# Mutating a helical minibinder against LptE

The binder covers a surface of LptE, the LPS-assembly lipoprotein from Acidobacteriota, that runs from exposed strands across loops to a helical stretch bearing aromatic and acidic side chains.

Target sequence: MKTRLLAVLASLSLGGLSACGYHLVGTGAGNLPSHLAKLYVAPLVNQTGRAELDQRLSEELSQEWLRRGRFQLVGSAEEADAVLSGTLVAVNVTPVQFDAQGRATQYQLLVVADMKLADRTGDKPKELWHEPRLSRTVTYEVDASAVDYFDRELEAIERLSREFARAVVVSVLEGF

Starting binder, 72 residues: RAEEIIQEYQEFKEETQESHNEIYRALRRALRRTRNPQLRRQYRQEARQEVQRQQEALDRKYLIMMGLLALA

The binder meets this surface with two helices. Every structure and outcome here is computed, and none has been confirmed by experiment. Each variant is made from, and compared with, the working design, meaning the best one so far.

## D59Q/L63E

Would D59Q/L63E make a stronger or a weaker candidate for binding?

Result: Much weaker, by prediction. In helix 2, binder Asp59 rests against target Pro95 and hydrogen-bonds to Tyr107, while binder Leu63 meets target Phe98 and Gly102. The variant cannot be placed reliably. Charge beside a phenyl ring may be costly, but either mutation could be responsible.

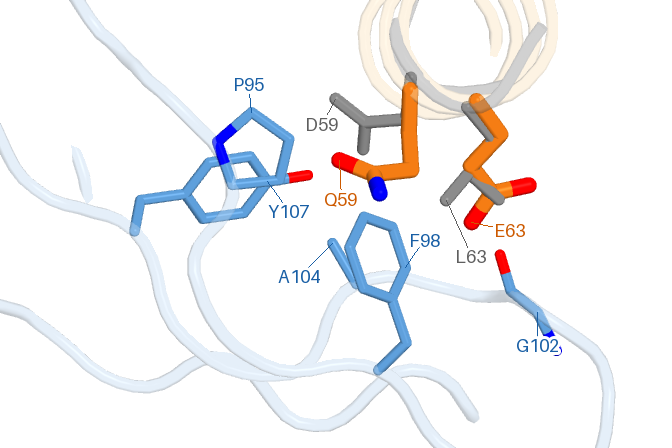
D59Q/L63E overlaid on the working pose near target Pro95, Phe98 and Tyr107, with old side chains gray, new ones orange and target residues blue. In every panel, a dashed line is a polar contact in that particular model; a bond that most other predictions lack is treated as absent in the text.

## E18R

Would E18R be a gain or a loss for binding?

Result: Neither, as modelled. Neither glutamate nor arginine at this helix 1 position keeps a lasting contact with the target, which probably explains why reversing the charge matters little. Glu18 stays.

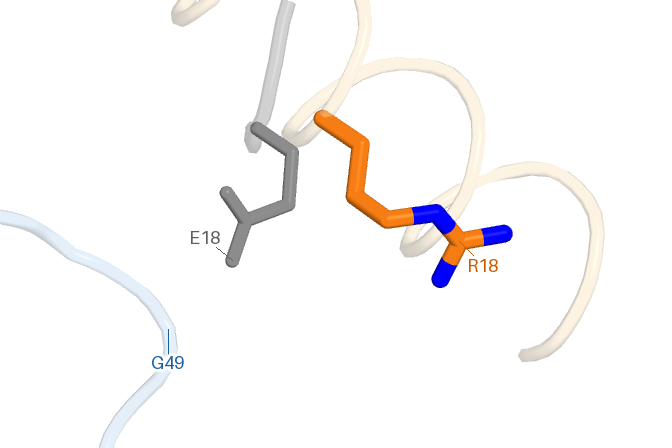
E18R near target Gly49.

## E18P/D59K

Would E18P/D59K mature affinity?

Result: No, predicted affinity erodes, and the binding mode becomes uncertain. Proline may disturb helix 1 even without touching the target, and lysine replaces the aspartate that bonds to target Tyr107. The two effects cannot be separated.

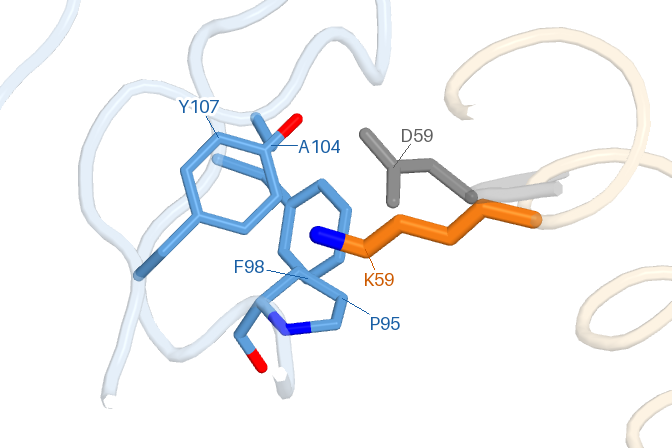
D59K overlaid on the working pose near target Pro95 and Tyr107.

## R44N

Is R44N likely to harm binding?

Result: Yes, it is predicted to be harmful. Binder Arg44, in helix 2, has no persistent target partner in the working design, and the variant has no dependable placement. The contacts do not explain this loss.

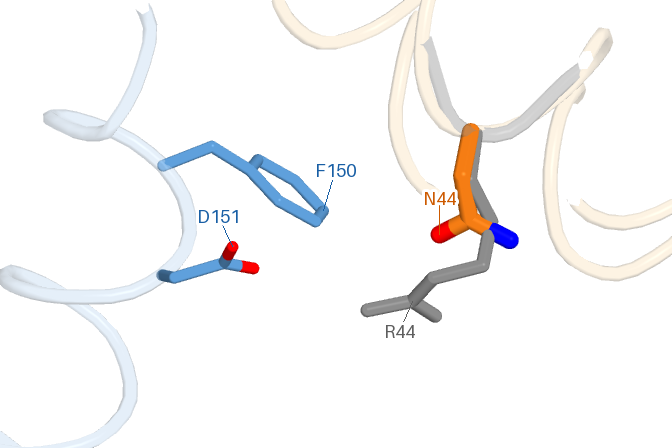
R44N overlaid on the working pose near target Phe150 and Asp151.

## H20M/L63V

Is H20M/L63V an upgrade over the working design?

Result: No, it is a predicted downgrade, with an unresolved pose. Binder His20 makes no regular target contact, whereas Leu63 lies against target Phe98. Valine is shorter and less suited to helices, so it may weaken that packing, though H20M could also contribute.

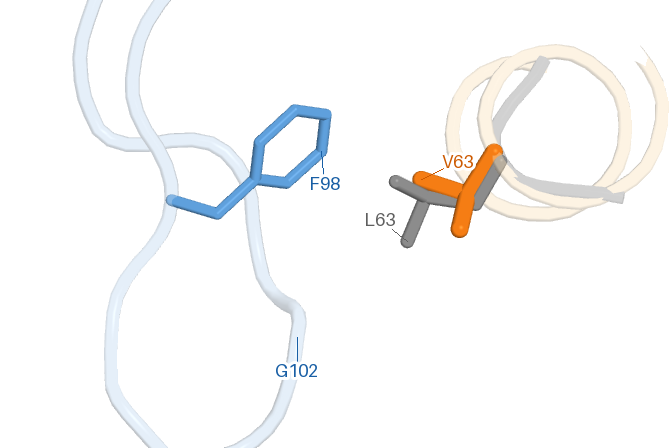
L63V overlaid on the working pose near target Phe98 and Gly102.

## R48Y/D59L

How would R48Y/D59L affect complex formation?

Result: It is predicted to be strongly disfavored. Binder Arg48, in helix 2, leans on target Phe150 and forms a salt bridge with Asp151. Tyrosine lacks that charge, and leucine at 59 cannot hydrogen-bond to target Tyr107. Losing both polar links may be why no convincing complex emerges.

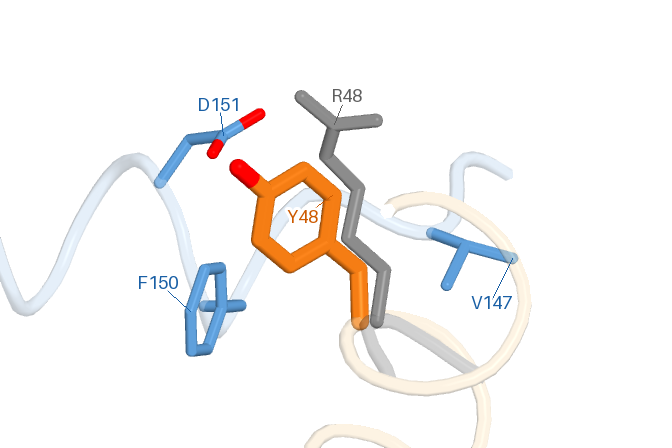
R48Y overlaid on the working pose near target Phe150 and Asp151.

## Y24H/Y62R

Would Y24H/Y62R be a stronger or a weaker candidate?

Result: Far weaker, as computed. Binder Tyr24 touches target Phe150 and hydrogen-bonds to Glu153, while binder Tyr62 covers target Thr94 and Pro95. Histidine has less reach, and arginine offers the proline no aromatic face. Either may matter, but the new contacts are uncertain.

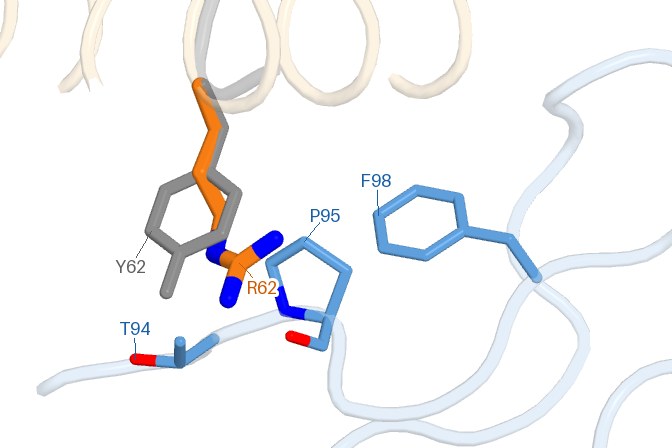
Y62R overlaid on the working pose near target Thr94 and Pro95.

## V51P

Would V51P be a gain or a loss?

Result: A large predicted loss. Binder Val51 sits against target Tyr149 from within helix 2. Proline lacks the backbone hydrogen that a helix needs and probably distorts this segment, consistent with the variant's poorly defined placement.

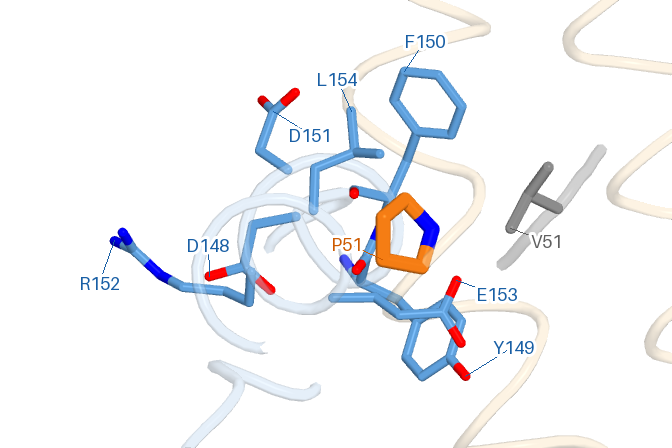
V51P overlaid on the working pose near target Tyr149 and Phe150.

## N21Q

Would N21Q count as an affinity-maturing mutation?

Result: No, predicted affinity stays about flat. From helix 1, both amides hydrogen-bond to the backbone of target Gly49, so the extra length seems tolerated without adding anything. Asn21 stays.

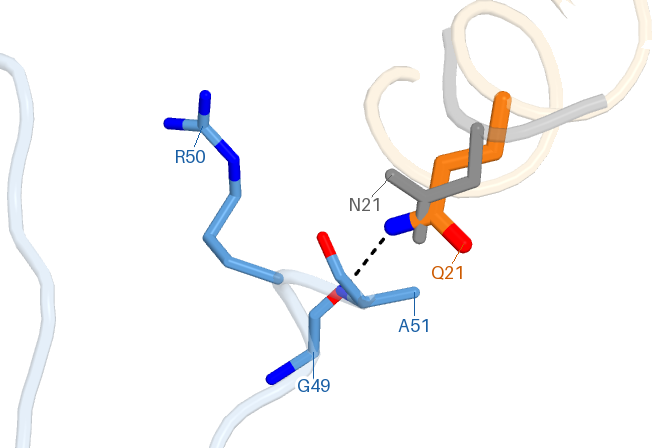
N21Q beside target Gly49, Arg50 and Ala51.

## R25A/R44E

Is R25A/R44E likely to be harmful?

Result: Yes, binding is expected to suffer. Neither binder arginine holds the target consistently, and the variant's pose is doubtful, so contacts offer no explanation. Removing positive charge might be unfavorable near acidic target residues such as Asp151.

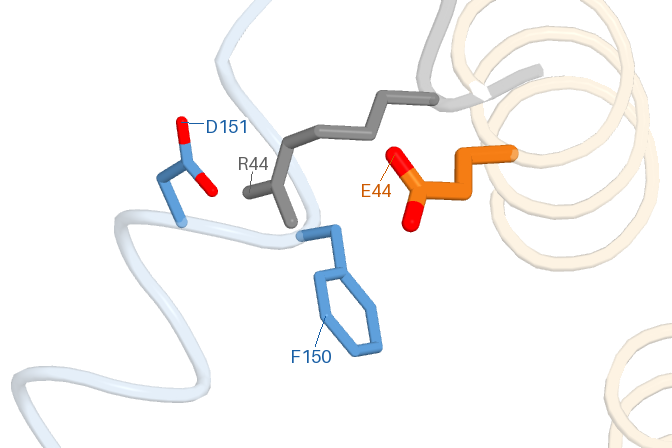
R44E near target Phe150 and Asp151.

## Q55I/E56Y

Is Q55I/E56Y an upgrade for binding?

Result: No, it models as a downgrade, with no trustworthy arrangement. Binder Gln55 contacts target Tyr107 and hydrogen-bonds to Tyr149, whereas binder Glu56 only grazes target Ala144. Isoleucine cannot keep that hydrogen bond, a plausible cost, although the bulky new tyrosine may also interfere.

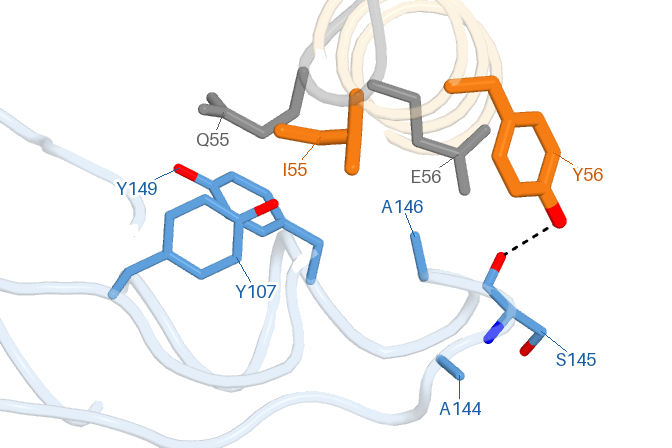
Q55I/E56Y near target Tyr107, Ala144 and Tyr149.

## V51A/Y62W

What would V51A/Y62W do to complex formation?

Result: Complex formation is predicted to be disfavored. Alanine offers target Tyr149 less surface than valine does, and tryptophan may fit over target Thr94 and Pro95 less well than tyrosine. With the pose unsettled, both explanations are tentative.

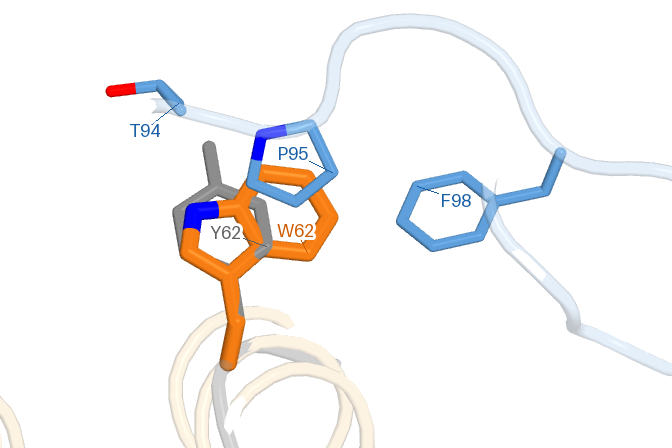
Y62W overlaid on the working pose near target Thr94 and Pro95.

## Y24R

Would Y24R make a stronger or a weaker candidate?

Result: Stronger, by prediction. From helix 1, arginine preserves tyrosine's packing against target Phe150 and replaces its hydrogen bond to target Glu153 with a salt bridge. A long, positive side chain seems well matched to an aromatic ring beside an acid. Y24R enters the working design.

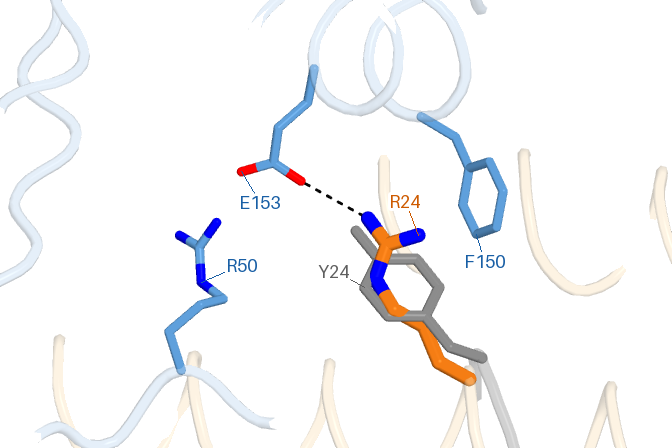
Y24R beside target Phe150 and Glu153.

## A47N/R48Q

Would A47N/R48Q be a gain or a loss for binding?

Result: A large loss, as modelled. Binder Ala47 just brushes target Phe150, and binder Arg48 pairs with target Asp151. Asparagine may crowd the ring or weaken helix 2, while glutamine gives up the salt bridge. The variant's placement is too uncertain to tell which matters.

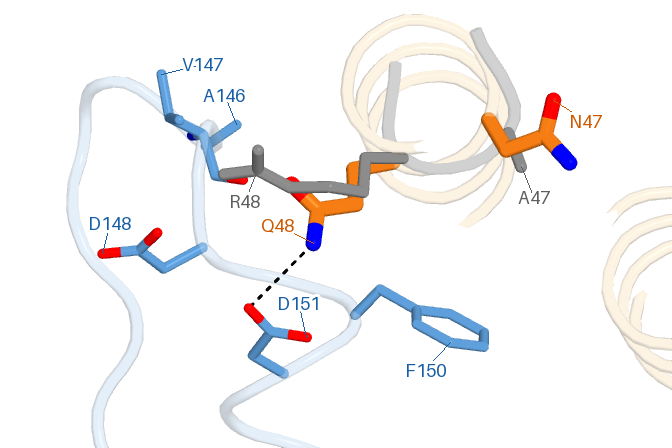
A47N/R48Q near target Val147, Phe150 and Asp151.

## R48Q/Y62F

Would R48Q/Y62F mature affinity?

Result: Yes, predicted affinity improves greatly. Binder Gln48 gives up arginine's salt bridge but hydrogen-bonds to the backbone of target Ala146, Val147, Tyr149 and Phe150, nestling against the last two. An amide both donates and accepts hydrogen bonds, which suits exposed backbone. Binder Phe62 keeps tyrosine's contacts with target Thr94 and Pro95.

The binder also shifts. Its Arg44 now meets target Phe150 and takes over the salt bridge to Asp151, and its Lys13 bonds to the backbone of target Val91. Binder Asn21 loses its packing against target Ala51, and binder Gln52 leaves target Val147 and the Tyr149 backbone.

Both mutations are carried forward, and neither can take sole credit. Since R48Q fares so differently alongside A47N, the accompanying mutation appears to matter greatly.

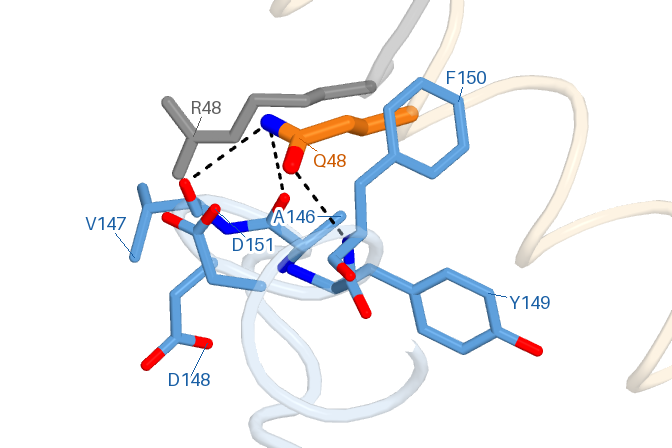
R48Q beside target Ala146, Val147, Tyr149 and Phe150.

## N21F/Q48M

Is N21F/Q48M likely to harm binding?

Result: Yes, the predicted harm is severe, and no clear binding mode remains. Binder Asn21 bonds to the backbone of target Gly49, and binder Gln48 to the backbone around target Tyr149. Nonpolar replacements cannot reproduce those bonds, which probably explains the loss, though each mutation's share is unknown. The working design is unchanged.

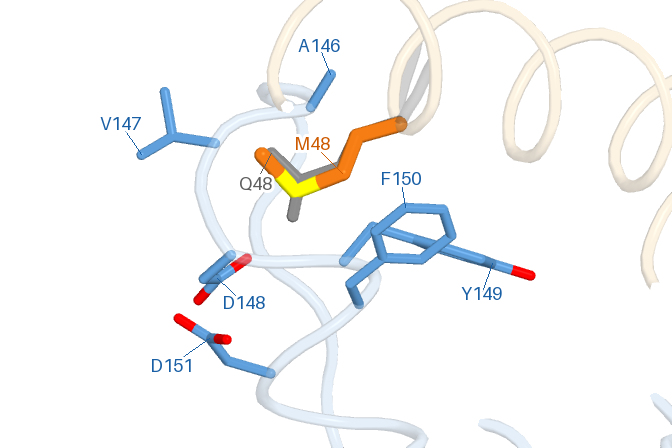
Q48M near target Ala146, Val147, Tyr149 and Phe150.

## Y24R/R48Q/Y62F

The best design overall carries Y24R/R48Q/Y62F. It is predicted to bind far better than the start, with a confidently modelled interface.

Final sequence: RAEEIIQEYQEFKEETQESHNEIRRALRRALRRTRNPQLRRQYRQEAQQEVQRQQEALDRKFLIMMGLLALA

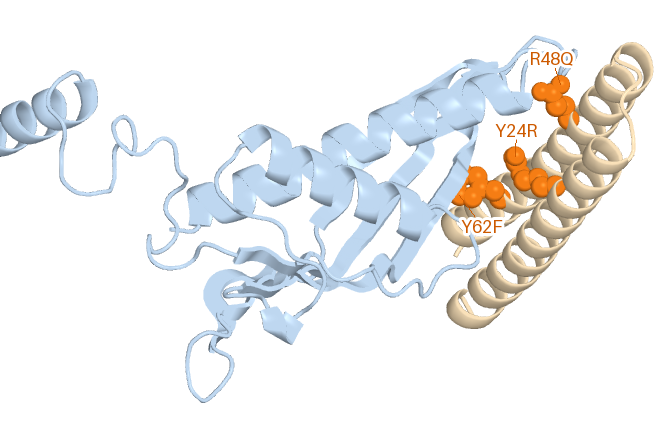
The final complex, with the target pale blue, the binder pale orange and the mutated side chains as orange spheres.

The predictions favor a binder that surrounds target Tyr149 and Phe150. Binder Leu27, Ala47 and Val51 supply nonpolar packing, while the amides of Gln45, Gln48 and Gln52 engage nearby target backbone. Binder arginines at 24, 28 and 44 pair with target Glu153, Glu52 and Asp151, respectively, and an amide at binder position 21 reaches target Gly49.

Along the strands, the favored design keeps binder Gln55 and Asp59 against target Tyr107, a phenyl ring at 62 over target Thr94 and Pro95, and leucine at 63 against target Phe98. Binder Lys13 bonds to target Val91 and Asn92. Most of these preferences rest on modelled contacts or paired mutations, so they are provisional.

The predictions argue against proline within the helices, against replacing binder Arg44 or Asp59, and against trading hydrogen-bonding amides at the interface for nonpolar side chains.